Nanobody variants against a stress responsive A/B barrel domain

The target is the stress responsive A/B barrel domain from Thorsellia.

Target sequence: MIRHIVLFRLHEFADGFDKNTNIERVKAALLACKSLPGIEKFEVITAKDGLEATMDVLLDTVFTDKSALDAYQVAPIHQEAVELIGKVRSARECFDYEI

Starting nanobody, numbered sequentially: EVQLVESGGGLVQPGGSLRLSCAASGGISSNDEMGWFRQAPGKEREFVAAIKIKDGTTAYADSVKGRFTISADNSKNTAYLQMNSLKPEDTAVYYCAKNSGREEIDWGQGTLVTVSS

Co-folded model of the target and the binder:
Amino acid sequence: MIRHIVLFRLHEFADGFDKNTNIERVKAALLACKSLPGIEKFEVITAKDGLEATMDVLLDTVFTDKSALDAYQVAPIHQEAVELIGKVRSARECFDYEI
Amino acid sequence: EVQLVESGGGLVQPGGSLRLSCAASGGISSNDEMGWFRQAPGKEREFVAAIKIKDGTTAYADSVKGRFTISADNSKNTAYLQMNSLKPEDTAVYYCAKNSGREEIDWGQGTLVTVSS
Repeated sequence: MIRHIVLFRLHEFADGFDKNTNIERVKAALLACKSLPGIEKFEVITAKDGLEATMDVLLDTVFTDKSALDAYQVAPIHQEAVELIGKVRSARECFDYEI
Repeated sequence: EVQLVESGGGLVQPGGSLRLSCAASGGISSNDEMGWFRQAPGKEREFVAAIKIKDGTTAYADSVKGRFTISADNSKNTAYLQMNSLKPEDTAVYYCAKNSGREEIDWGQGTLVTVSS
């Protein structure tokens, strides 16, 4: 299985919205991908008050294999999420590994 | 270096109006977004309004919607915040912000608005 972890930092405002609104927009767009085939885990996590977070959105996913991950990355609904995220993020970090 | 300089703050009675200006010395490009934030004493900075320069799309915090209007004049490199029907709760330092798509947002030094009888 492949674990795919992505972290995003968002601008204080972008695309005509403030950060808090853009966090909810990004979360909704990512969660729309949850029903795609080959997904074992799909969690979208945002910062909690009282815990340290230098990034705003954590995507934590597990795919059955590399083929499922590749299909996810090219899926139209995922590409809609990528387009939104590209308008509002100030940073992206990614880490994939086999489990 | 981009500098943003706010002006137009002051003391006003409840129900009054003020117009804030933000002069952007580096200019305002069509791909920029301009915003206003505010910080009351002892509170965190909060979003007030934003405008996308390219198409004029605006957004407002619920607390100011219908009372405040953001605008920009690219020929003057200036963004504006028209504040009407002011309330004591609007008392804060108001900050102009510019998002040019770079990693960091540019911030002004702030202008104080006091709403008090």

All structures and outcomes here come from computation, and no affinity has been measured.

(1) The first variant carries K54S in CDR2, where the lysine has no steady contact with the target. Swapping in serine is predicted to leave an about equally good binder. S54 makes no steady contact either, which probably explains the tolerance, although binder K52 stops touching target G16. The starting design remains the template, the design on which variants are built.

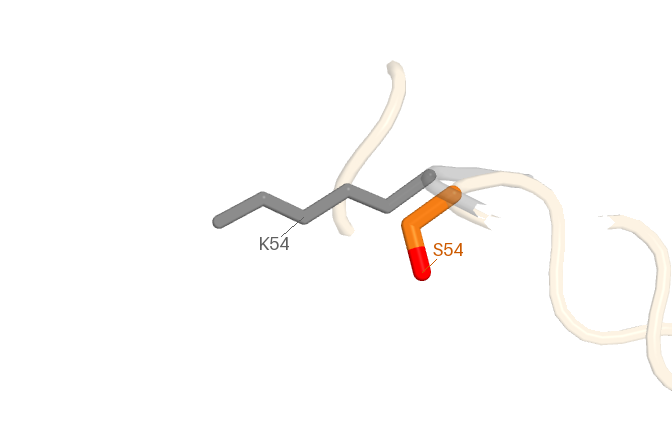
K54S, with the old side chain gray and the new one orange; target residues, blue in other close-ups, are too distant to be drawn. Here and below, any dashes link polar atoms that lie close in one sampled model; the text goes by what most predictions agree on, which may be fewer bonds.

(2) K52R and T58I both alter CDR2. K52 forms a salt bridge with target D15 and rests against G16, while T58 has no steady contact. Once both are made, the predicted interaction is undermined, and they are dropped. No reliable pose emerges. Arginine keeps the charge but may fit less well beside target D15, though T58I could also be responsible.

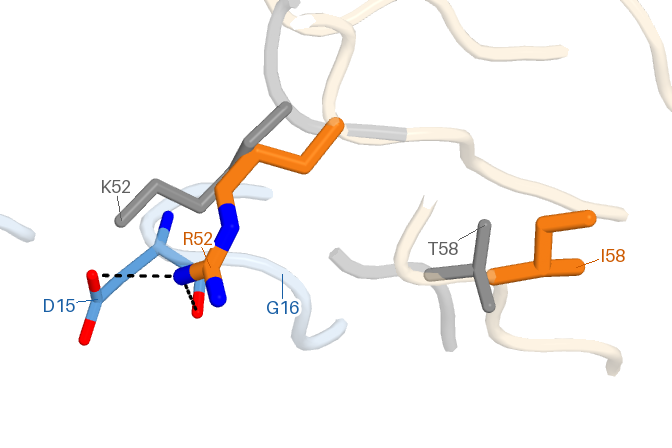
K52R and T58I with target D15 and G16.

(3) This variant combines E33K in CDR1 with N99L in CDR3. E33 lies against target F13, A14 and D15 and hydrogen-bonds to the backbone of D15 and G16. N99 contacts target F13 and hydrogen-bonds to its backbone. Owing to the pair, the modelled complex weakens, and the template stands. The pose is uncertain, but lysine cannot accept hydrogen bonds and leucine has no polar side-chain group, so either could forfeit a backbone contact.

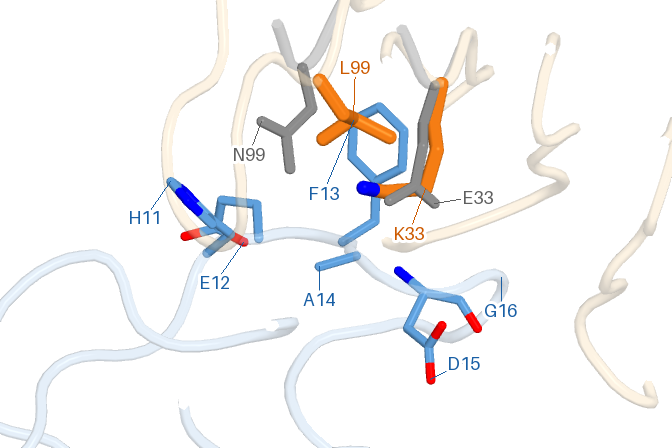
E33K and N99L laid onto the template's pose, with target H11 through G16.

(4) A59L replaces a CDR2 alanine that grazes target G16, and G101Y a CDR3 glycine without steady contacts. When they are introduced, predicted binding is weakened, so neither is kept. The model finds no dependable arrangement. Both add bulk, which might crowd the interface or reshape a loop.

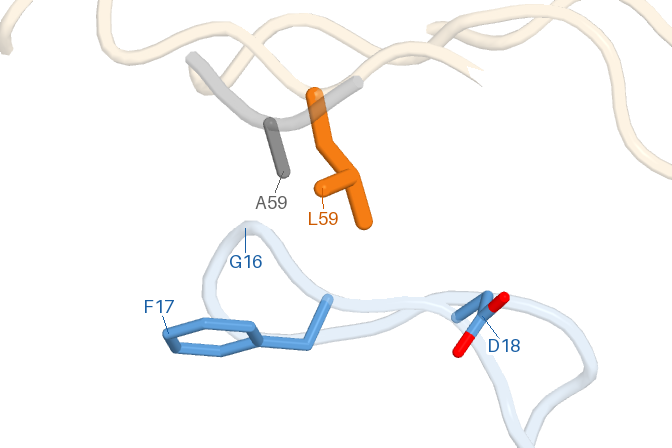
A59L with target G16, F17 and D18.

(5) G101D changes the same CDR3 glycine alone. Swapping in aspartate gives a weaker predicted binder with no settled pose, and the template is unchanged. Lost contacts cannot explain this, but the loop may need glycine's flexibility or tolerate the charge poorly.

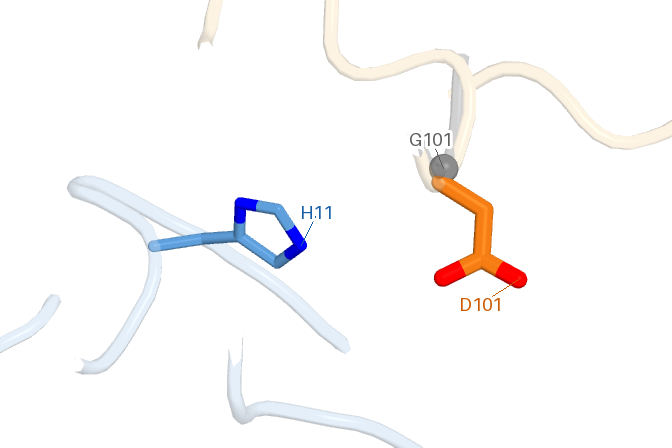
G101D with target H11.

(6) I105E replaces a CDR3 isoleucine that sits against target H11 and F13. Once it is made, the predicted interaction is strengthened. E105 contacts target H11 and E12, hydrogen-bonding to H11 and to the E12 backbone. The carboxylate probably satisfies polar groups that isoleucine could only cover. This variant becomes the template.

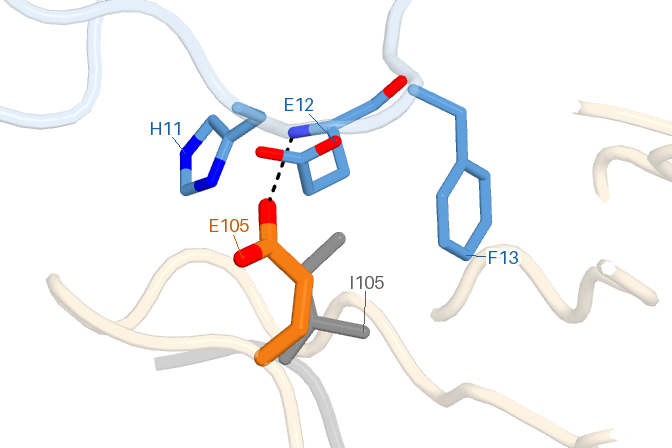
I105E with target H11, E12 and F13.

(7) E33Q alters the CDR1 glutamate, which now touches target F13 and A14 and still bonds to the D15 and G16 backbone. Owing to this replacement, the modelled complex weakens sharply, and E33 stays. No reliable pose remains. Glutamine is almost the same size, so the charge appears to matter, plausibly because a carboxylate accepts hydrogen bonds from consecutive backbone NH groups better than an amide does.

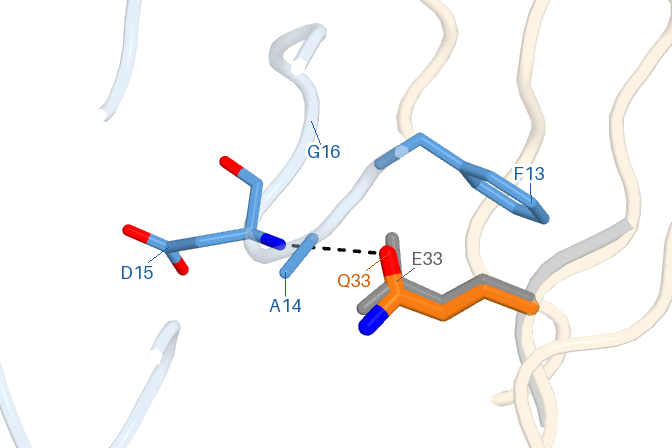
E33Q with target F13 through G16.

(8) E105P replaces the glutamate bonded to target H11 and the E12 backbone. When proline is introduced, predicted binding is greatly weakened, and the variant is set aside. Its placement is unresolved. Proline cannot form those side-chain hydrogen bonds and may also distort CDR3.

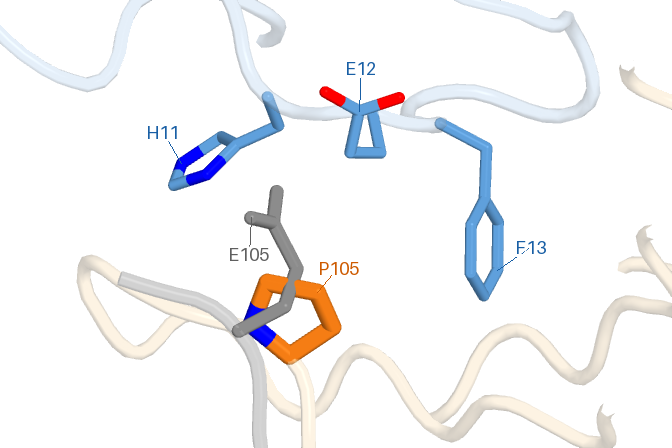
E105P with target H11, E12 and F13.

(9) E103G and E105T change two CDR3 glutamates. In this template E103 forms a salt bridge with target R9, while E105 holds target H11 and E12. Swapping in both is predicted to leave a much weaker binder, so neither is carried forward. There is no trustworthy pose. Glycine cannot make the salt bridge and threonine is probably too short to stand in for E105, but their effects cannot be separated.

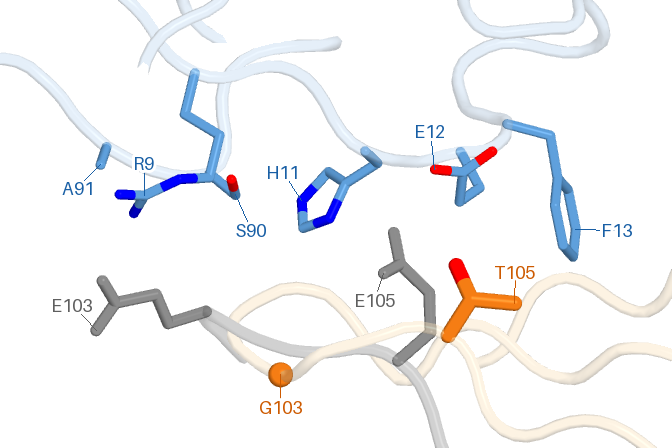
E103G and E105T with target R9, H11, E12, F13, S90 and A91.

(10) G101T replaces a glycine that now brushes target H11, and E105R the glutamate bonded to that histidine. Once both are made, the predicted interaction is severely undermined, and the template stands. The binder has no clear placement. Arginine offers hydrogen-bond donors where an acceptor seems to be needed, and threonine may restrict the loop.

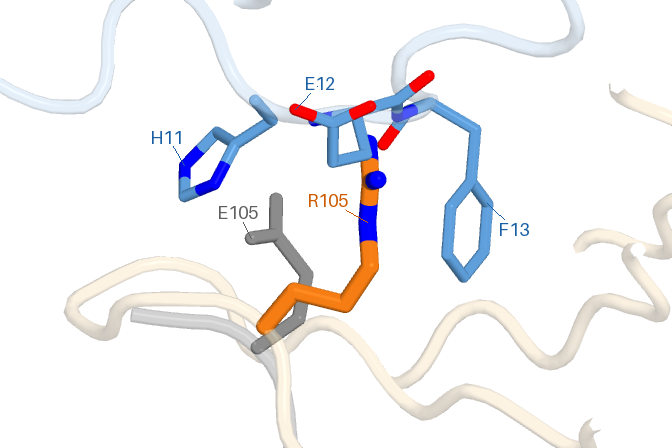
E105R laid onto the template's pose, with target H11, E12 and F13.

(11) E33W and K52N replace the glutamate bonded to the backbone of target D15 and G16 and the lysine paired with D15. Owing to these replacements, the modelled complex weakens greatly, and both are discarded. No dependable pose results. Bulky tryptophan and neutral asparagine would probably give up both polar holds on D15.

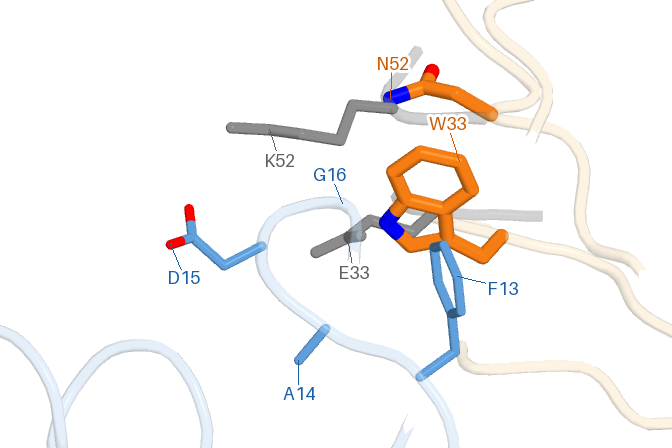
E33W and K52N with target F13 through G16.

(12) E33R again changes that backbone-bonded glutamate, here with G35S at a CDR1 glycine that lightly touches target F13. When they are introduced, predicted binding is much weakened, and the template is retained. The pose is undetermined. Either the charge reversal or the added side chain near target F13 could be the cause.

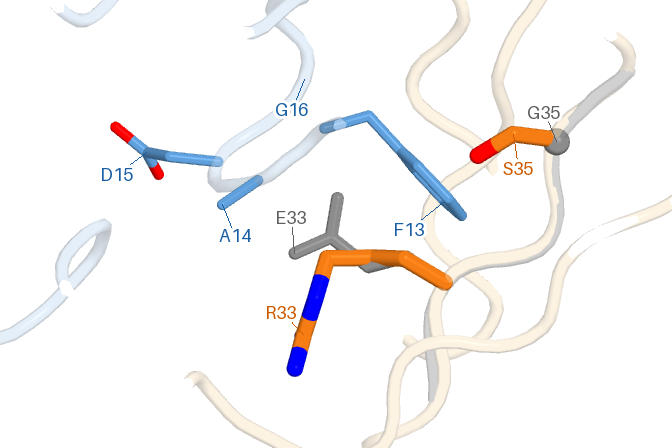
E33R and G35S laid onto the template's pose, with target F13 through G16.

(13) G35S now appears alone, at the edge of target F13. Swapping in serine leaves a far weaker predicted binder without a reliable pose, so G35 stays. Glycine probably leaves room for the aromatic ring that even serine would take up. Since G35S suffices for a large loss, the previous variant says little about E33R.

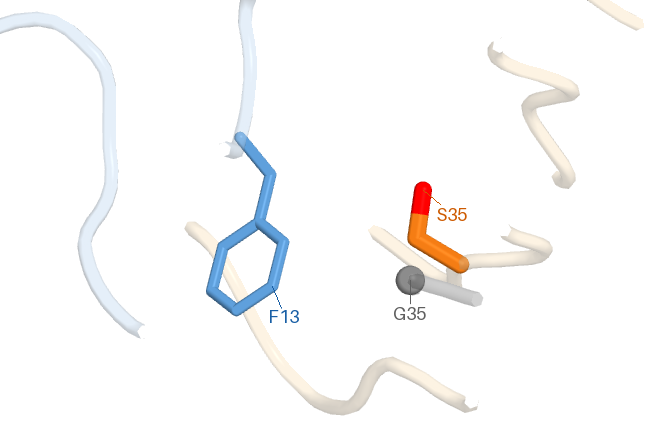
G35S with target F13.

(14) A59H replaces the alanine grazing target G16, and E103N the glutamate paired with target R9. Once both are made, the predicted interaction is badly undermined, and neither is kept. No convincing pose is found. Histidine may be too large beside target G16, and asparagine cannot form a salt bridge, but neither effect is isolated.

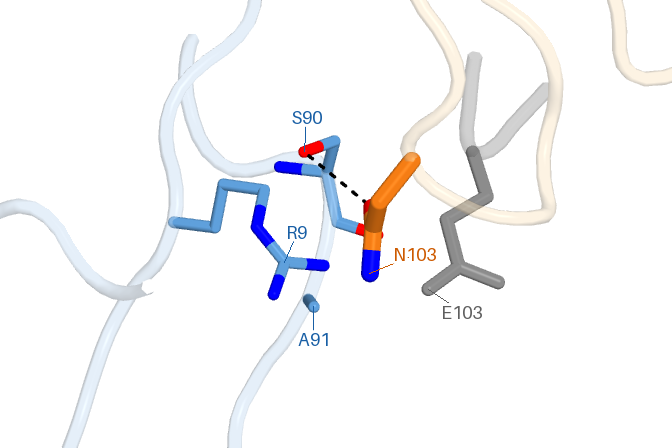
E103N with target R9, S90 and A91.

(15) A50V and A59N replace two CDR2 alanines, the first against target F13 and the second just reaching target G16. Owing to the pair, the modelled complex strengthens. V50 contacts target F13 and G16, while N59 lies against target G16 and F17 and hydrogen-bonds to the G16 backbone. Valine plausibly fills spare space and asparagine adds a polar anchor, though the credit cannot be divided. This variant becomes the template.

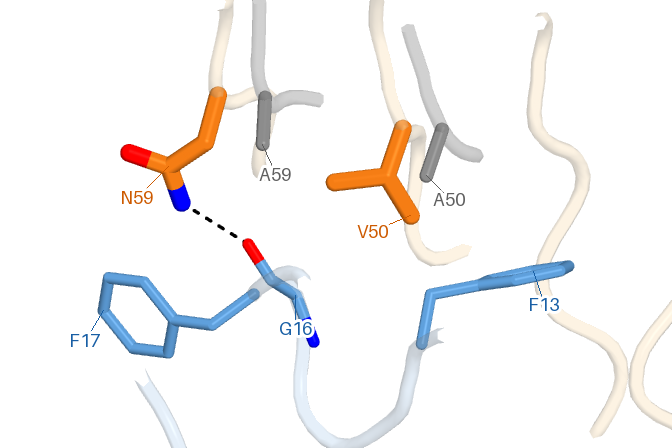
A50V and A59N with target F13, G16 and F17.

(16) E33D shortens the acid that lies along target F13 to D15 and bonds to the D15 and G16 backbone. E103P replaces the salt-bridge partner of target R9. When both are introduced, predicted binding is improved, and the variant becomes the template. D33 keeps both backbone bonds and touches target F13 and A14. P103 only skims target H11 and S90, and binder K52 and N59 no longer pack against target G16. The contacts do not explain the gain, although a shorter acid or a stiffer CDR3 might help. The R9 salt bridge is evidently dispensable here.

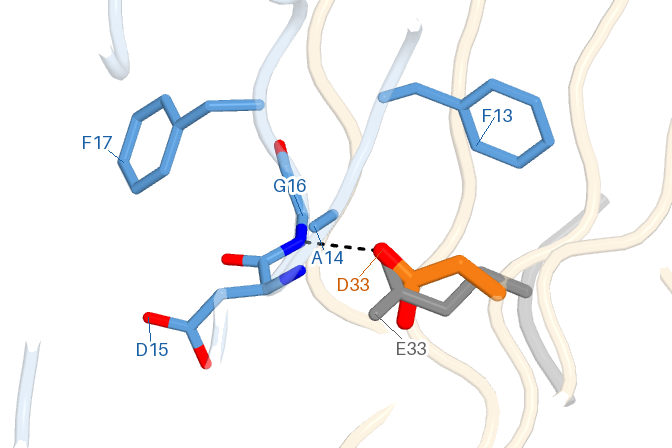
E33D with target F13 through F17.

(17) D33V replaces the aspartate bonded to the backbone of target D15 and G16. N59S replaces the asparagine that bonds to the target G16 backbone and touches F17. Swapping in both is predicted to leave a much weaker binder, and the template stands. The pose is unresolved. Valine's side chain cannot hydrogen-bond, and serine may be too short to reach its partner.

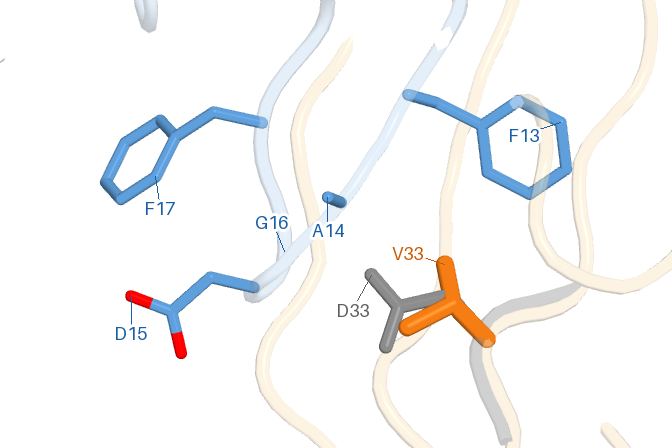
D33V laid onto the template's pose, with target F13 through F17.

The best design is variant 16, carrying E33D, A50V, A59N, E103P and I105E. It is predicted to bind far better than the start, with a confidently modelled interface.

Final sequence: EVQLVESGGGLVQPGGSLRLSCAASGGISSNDDMGWFRQAPGKEREFVAVIKIKDGTTNYADSVKGRFTISADNSKNTAYLQMNSLKPEDTAVYYCAKNSGRPEEDWGQGTLVTVSS

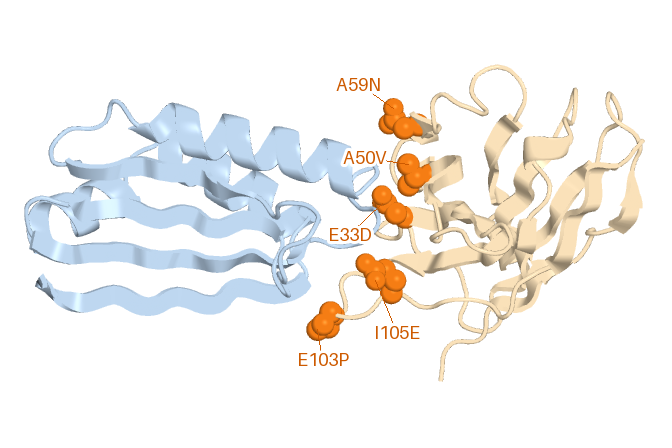
The final complex, with the target pale blue, the binder pale orange and side chains that differ from the start as orange spheres.

The predictions favor a binder that surrounds F13 in the target loop from H11 to D18 and hydrogen-bonds along that loop's backbone. Binder F37, V50, A97 and N99 enclose target F13, and G35 appears to leave it room. Framework W107 and F47 flank the site at target E12 and D18, though they, F37 and A97 were never varied.

On the polar side, the predictions favor an acid at binder position 33 for the backbone of target D15 and G16, and glutamate at 105 for target H11 and the E12 backbone. The favored design also has lysine at 52 for target D15, and asparagines at 59 and 99 for the G16 and F13 backbone, though these three were changed only in pairs. Binder position 54 tolerates serine, and 103 can do without its salt bridge. The replacements to avoid are those that remove the carboxylate at 33 or 105, or add a side chain at G35 or G101.